# Mutations in a minibinder against Mucispirillum VirB7

The target is the type IV secretion system putative lipoprotein VirB7 from Mucispirillum.

Target sequence: MKKIILLILILFTVSACQSRMDVTDELKKTDGKIYHLTAPYKNTEITITFSGNRFSGFAGVNNYFGNIEINDNKIVITDIGRTRMGGPANIMKIEEDYIKSLQASNKLSVSNKELRIGDLKFIEK

Starting binder sequence: MSEFGKNMMKKVPEIEGNLNGHKVLLRPEPEGDKTYIFMIIDDEREFLVPEEDAERLLNAKSSQEFTEVTKKLLKKFLSQ

Predicted structure:
């Protein structure tokens, strides 16, 4: 019984900092800024910009756009569209993987100039 | 407004998207001085976009306006 209580106390101390994040406030920090992807794909021209709950950018070959909804402090990407232009096969694959990862993301946060959307990391320029 | 539409206004490329659970493709068909737009829904049904709505799509100043018109058309065509 003492070991279980000690483990619970340790878990509470580890979690304390994460409980303050409000995704609506995080999204507001991004407004009008241009973010360039840095991970997981390096040396890309991939960008994202927000205006309110709308986003747009360059996905490597195509321009893209869509909407963010916020439910229970999580994001949902909706109404995504993009141009249908062709390009080099390796860049087309990165674009497709990026769009899929973006669409599947349910978290958004900003720290200094770093934007995180799920597993995607961006830097403000 | 964003850089989204500035250079695209010379010629509207094909645009694909997912709207209200449907796959939507907008295919421009330039013919002389006019550009007709077809909407293909779920790779099955093809509709000619009315001239007024096609002009709104070609001249849309934001992705919000573009998406709004596209959703209105999708709803209209699905009801036919």
């Amino acid at each position: 019984m003492k070991k279980i209580i000690l483990l619970i106390l340790i878990l509470f101390t580890v979690s304390a900092c994460q409980s303050r994040m409000d995704v609506t406030d995080e999204l507001k920090k991004t407004d009008g800024k241009i973010y360039h992807l840095t991970a997981p794909y390096k040396n890309t021209e991939i960008t994202i910009t927000f205006s309110g709950n709308r986003f747009s950018g360059f996905a490597g070959v195509n321009n893209y756009f869509g909407n963010i909804e916020i439910n229970d402090n999580k994001i949902v990407i909706t109404d995504i569209g993009r141009t249908r232009m062709g390009g080099p096969a390796n860049i087309m694959k990165i674009e497709e993987d990026y769009i899929k990862s973006l669409q599947a993301s349910n978290k958004l946060s900003v720290s200094n100039k770093e934007l995180r959307i799920g597993d995607l990391k961006f830097i403000e320029k | 407004m964003s850089e989204f539409g500035k250079n695209m206004m010379k010629k509207v490329p094909e645009i694909e998207g997912n709207l209200n659970g449907h796959k939507v493709l907008l295919r421009p068909e330039p013919e002389g001085d006019k550009t007709y737009i077809f909407m293909i829904i779920d790779d099955e049904r093809e509709f000619l976009v009315p001239e007024e709505d096609a002009e709104r799509l070609l001249n849309a100043k934001s992705s919000q306006e573009f998406t709004e018109v596209t959703k209105k058309l999708l709803k209209k065509f699905l009801s036919q």

Nothing here is measured in an assay: all structures and effects on binding are computed predictions.

## Trial 1: L25I and Q64T

Binder L25, on strand 2, rests against target R84, and binder Q64, on helix 3, against target R54. On the matter of L25I with Q64T, predicted binding suffers, so the starting sequence remains the working design.

Both contacts survive, and T64 adds a hydrogen bond to target R54. The contacts do not explain the decline, though β-branched threonine may sit poorly in the helix.

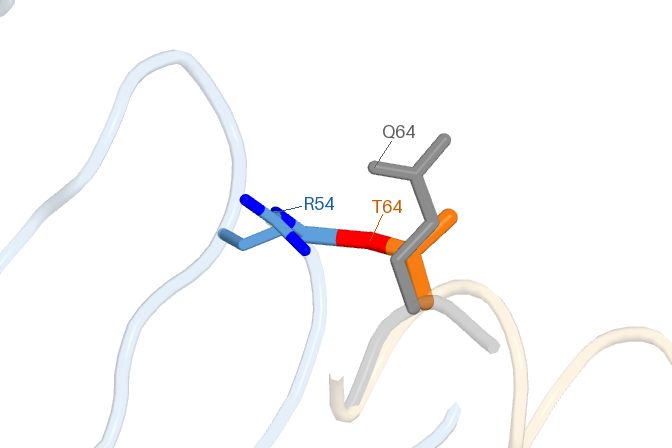
Q64T beside target R54, with the old side chain gray, the new one orange and the target blue. These views use one predicted model apiece and draw its polar contacts as dashes; the text follows the consensus of the predictions, so the two can differ.

## Trial 2: E16D and L25R

Binder E16, on strand 1, pairs backbones with target R82 and forms salt bridges to target R82 and R84; binder L25 also touches R84. This pair of mutations weakens predicted affinity for the target and is dropped.

D16 keeps the glutamate's interactions, while R25 has no lasting target contact. Repulsion between R25 and target R84 is plausible, but the shorter aspartate could also contribute.

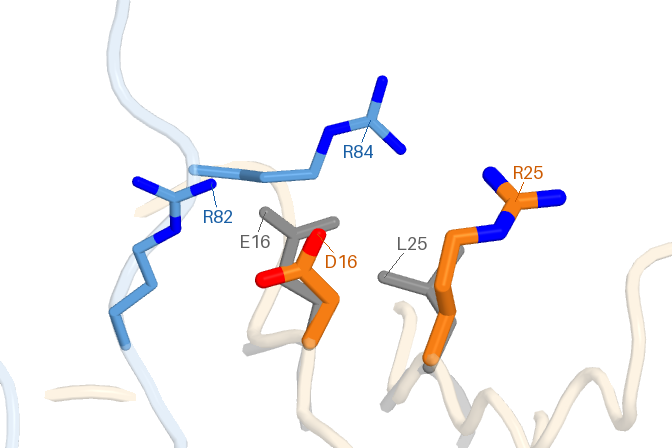
E16D and L25R with target R82 and R84.

## Trial 3: E14A and I15V

Binder loop residue E14 meets target R84 through a backbone hydrogen bond, packing and a salt bridge. Binder I15, on strand 1, grazes target F65, R82 and T83. Where E14A and I15V are made, predicted affinity climbs sharply, and both enter the working design.

A14 loses the salt bridge but keeps the other interactions, and V15 grazes the same residues. Binder V12 gains contact with target T83 and M85, while binder F66 leaves target F65. Smaller side chains may let the loop settle closer, although neither mutation can be credited alone.

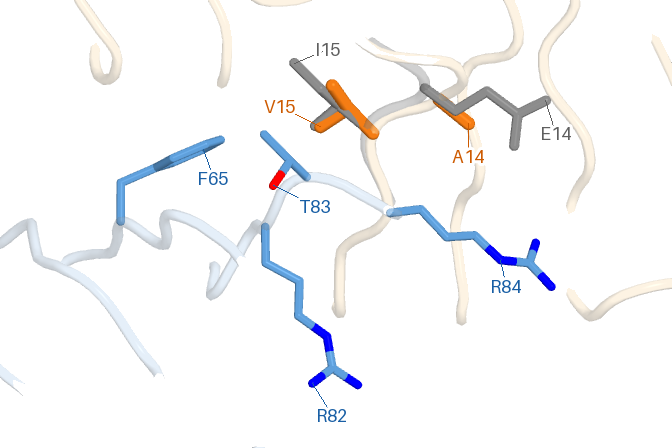
E14A and I15V with target F65, R82, T83 and R84.

## Trial 4: V15I and L25F

Binder V15 lightly touches target F65, R82 and T83, and binder L25 now only brushes target R84. With V15I and L25F, modelled binding suffers badly, and the working design stands.

F25 lies against target R84, I15 grazes only target R82, and binder E16 loses its salt bridge to R82. The combined bulk may shift how the strands meet.

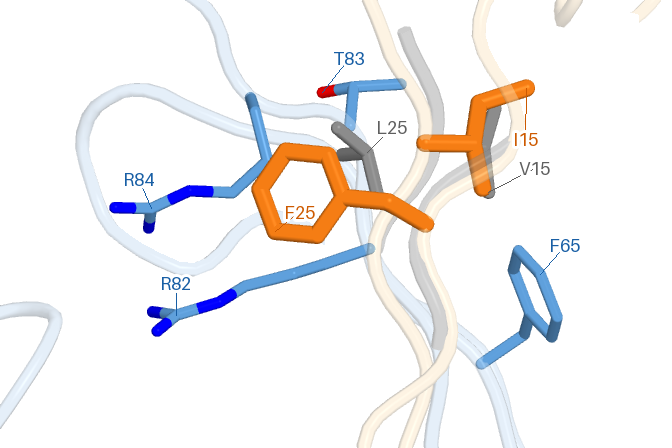
V15I and L25F with target F65, R82, T83 and R84.

## Trial 5: K11N

Binder K11 sits in a loop without consistent target contact. K11N greatly weakens predicted affinity and is not kept.

N11 skims target M85, and some packing appears elsewhere, but binder E16 loses its bridge to target R82 and binder K71 its packing against target D79. These scattered changes give no clear explanation; the loop's shape may be altered.

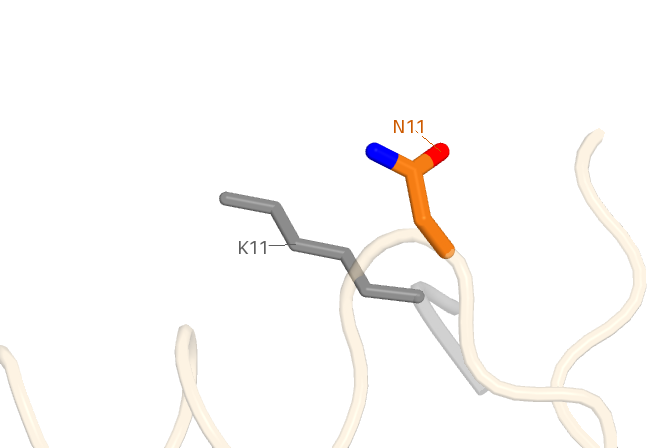
K11N, with no target residue near enough to draw.

## Trial 6: E16K and N18E

On strand 1, binder E16 and N18 pair backbones with target R82 and I80 respectively, and E16 bridges to target R82 and R84. Where E16K and N18E are made, expected affinity falls steeply, and neither is retained.

No reliable bound arrangement emerges. Lysine in place of an acid beside two arginines probably brings repulsion, though N18E may share responsibility.

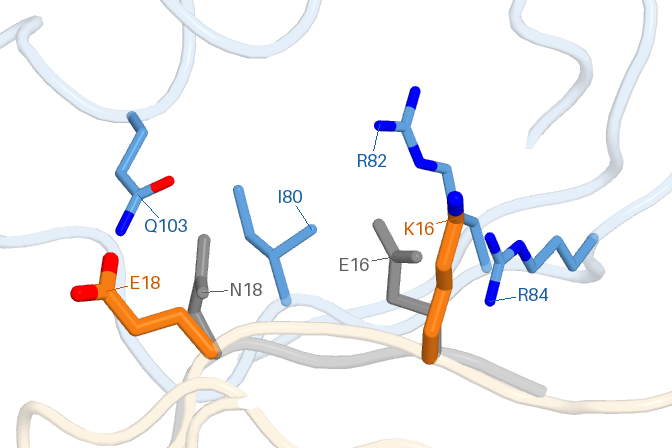
E16K and N18E overlaid on the working design's pose, with target I80, R82, R84 and Q103.

## Trial 7: E16Q and N18D

These mutations neutralize binder E16, the partner of target R82 and R84, and put a charge on binder N18, beside target I80. On the matter of this pair, predicted binding suffers heavily, and the working design is unchanged.

Again the binder cannot be placed with confidence. Losing the negative charge at position 16 would fit both this trial and the previous one, but both also introduce an acid at position 18.

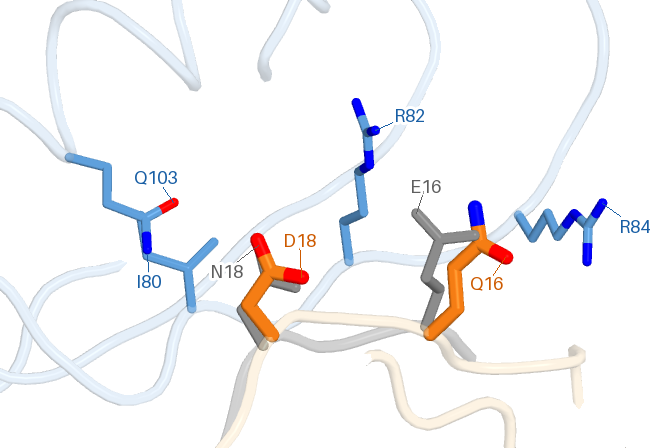
E16Q and N18D overlaid on the working design's pose, with target I80, R82, R84 and Q103.

## Trial 8: K71R

Binder K71, on helix 3, lies against target D79 and forms a salt bridge with it. K71R weakens computed affinity by a wide margin and is discarded.

R71 keeps the bridge, but neither it nor binder T67 packs against target D79, and binder E16 loses its bridge to target R82. Charge alone seems insufficient: arginine's broad guanidinium group may fit less well than lysine's compact amine.

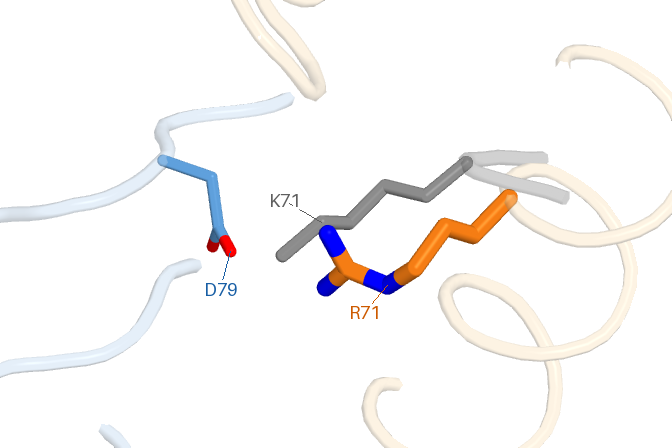
K71R beside target D79.

## Trial 9: M8R and E16D

Binder M8, on helix 1, contacts target T83, while binder E16 pairs with target R82 and R84. Where M8R and E16D are made, predicted affinity drops sharply, so both are left out.

The complex is too uncertain for contacts to be read. Another arginine may be unwelcome near this positive surface, and aspartate has less reach than glutamate, but the effects cannot be separated.

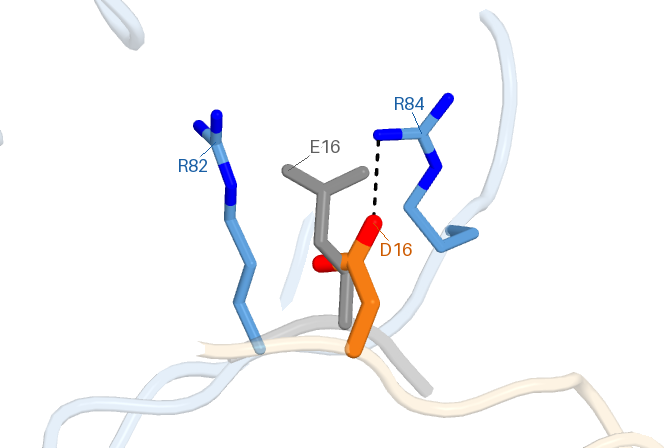
E16D with target R82 and R84.

## Trial 10: G17E and L25M

Binder G17, on strand 1, only just reaches target I80 and G81, and binder L25 brushes target R84. With G17E and L25M, modelled binding suffers severely, and the working design stays.

There is no dependable pose to interpret. One possibility is that E17 forces a carboxylate into a sheltered spot, where shedding water is costly; L25M may also matter.

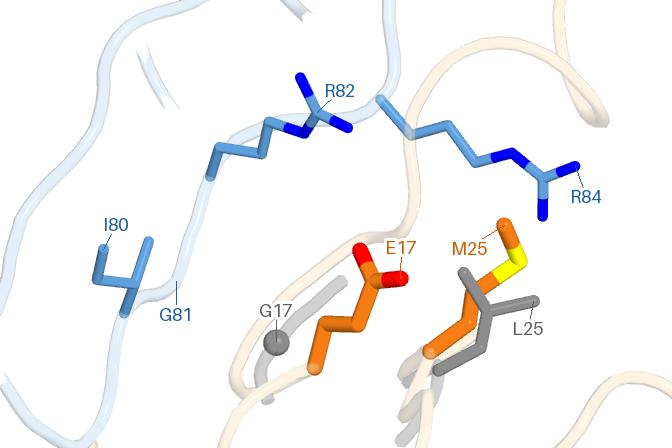
G17E and L25M overlaid on the working design's pose, with target I80, G81, R82 and R84.

## Trial 11: V12Y and K71S

Binder loop residue V12 nestles against target T83 and M85, and binder K71 bridges to target D79. Together, V12Y and K71S strongly weaken predicted affinity and are set aside.

Y12 keeps the packing and adds a hydrogen bond to target N63, but S71 loses hold of the target. Binder N18 and S63 also lose their hydrogen bonds to target I80 and R54 respectively. These losses appear to outweigh the gain.

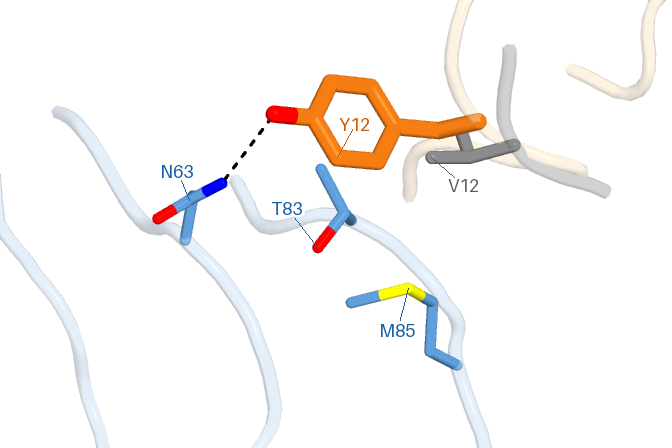
V12Y with target N63, T83 and M85.

## Trial 12: K71S

Here binder K71, the partner of target D79, changes alone. Where K71S is made, expected affinity slips a long way, and lysine stays.

S71 makes no stable target contact, and binder E16, S63 and T67 lose interactions with target R82, R54 and D79 respectively. Short, neutral serine probably leaves helix 3 less well anchored, which could explain the previous trial without any harm from V12Y.

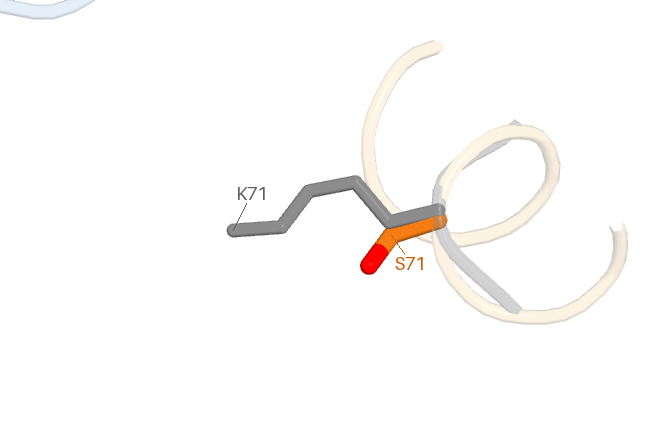
K71S, with the old binder overlaid on the new pose and no target residue near enough to draw.

## Trial 13: A14K and L25F

Binder A14 packs and pairs backbones with target R84, which binder L25 grazes. On the matter of A14K with L25F, predicted binding suffers greatly, and neither is adopted.

The binder's placement is unresolved. K14 may repel target R84, but L25F also features in the large decline of trial 4, so either could be responsible.

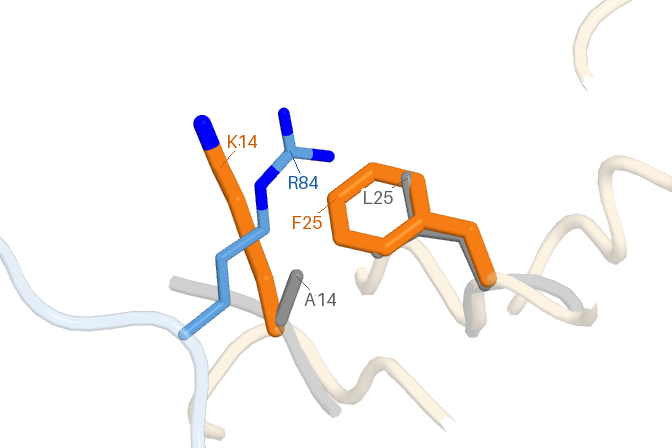
A14K and L25F overlaid on the working design's pose, with target R84.

## Trial 14: G17M

Binder G17, lacking a side chain, makes only faint contact with target I80 and G81. G17M improves predicted affinity for the target and joins the working design.

M17 settles against target F65 and G81, binder P13 meets target M85, and binder T67 hydrogen-bonds to target R54. Flexible, nonpolar methionine likely fills space beside the aromatic ring that would suit glutamate poorly. The gain comes even though binder E16 loses its bridge to target R82 and binder K71 its packing on target D79, so those contacts appear dispensable here.

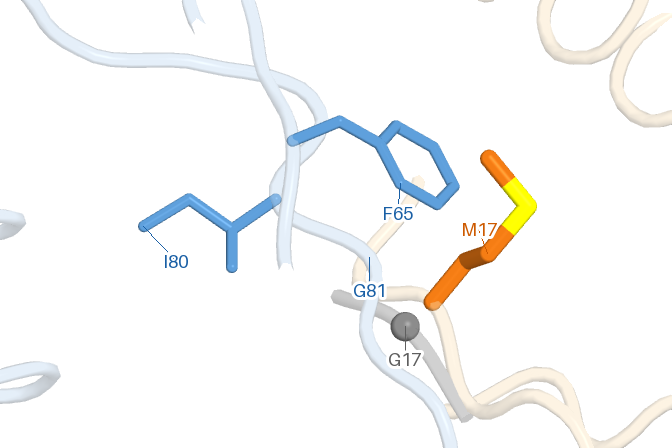
G17M with target F65, I80 and G81.

## Trial 15: K71E

Binder K71 still holds its salt bridge to target D79. Where K71E is made, computed affinity falls sharply, and the mutation is rejected.

E71 has no persistent target contact, and binder T67 parts from target D79. The likely cause is an attraction replaced by repulsion between two acids.

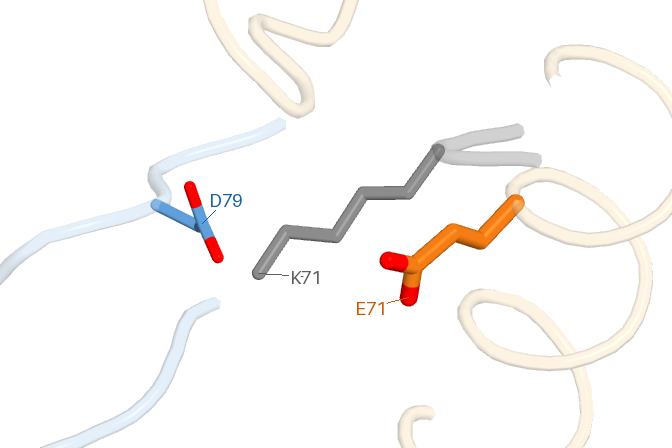
K71E beside target D79.

## Trial 16: M1Q and A14P

Binder M1, at the N-terminus, has no regular target contact, while binder A14 pairs backbones with target R84. With M1Q and A14P, predicted binding suffers, and neither is carried forward.

Q1 stays unengaged and P14 keeps a backbone bond, but binder F4 and M8 leave target F65, and binder V12 leaves target T83. Proline's rigidity may reposition the loop and helix 1, though its effect is not isolated.

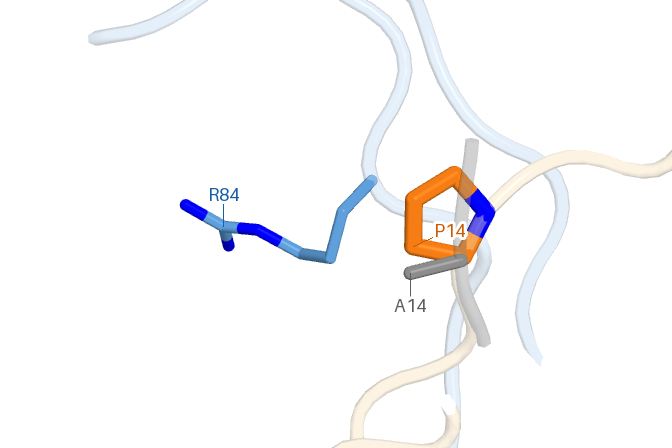
A14P beside target R84.

## Final design: E14A, I15V and G17M

The best design carries these three mutations. It is predicted to bind far better than the start, with a confidently modelled interface.

Final sequence: MSEFGKNMMKKVPAVEMNLNGHKVLLRPEPEGDKTYIFMIIDDEREFLVPEEDAERLLNAKSSQEFTEVTKKLLKKFLSQ

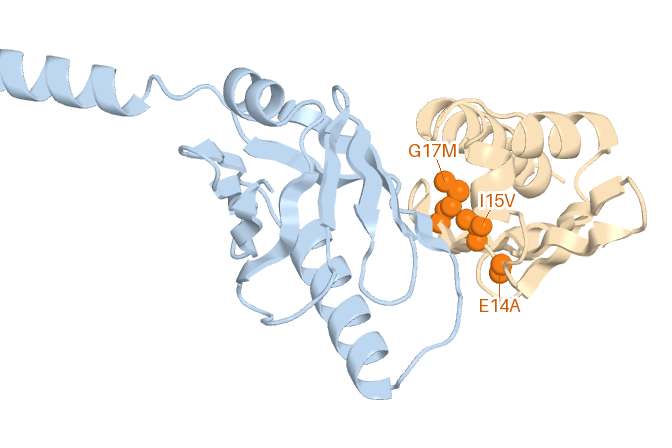
The final complex, with the target pale blue, the binder pale orange and side chains that differ from the start as orange spheres.

## What this target wants from a binder

The predictions favor backbone pairing of binder positions 14, 16 and 18 with target R84, R82 and I80. Along this stretch they prefer compact A14 and V15 in combination, glutamate at 16 beside target R84, and nonpolar methionine at 17. Binder F4, M8, M17 and F66 gather around target F65, while binder V12 covers target T83 and M85. On helix 3, binder S63 and T67 hydrogen-bond to target R54. Lysine at 71 suits target D79 much better than arginine, serine or glutamate.

The predictions also disfavor binder K11N. On weaker evidence from paired mutations, they argue against positive charges at binder positions 8, 14, 16 and 25, acids at 17 and 18, proline at 14, and replacing L25.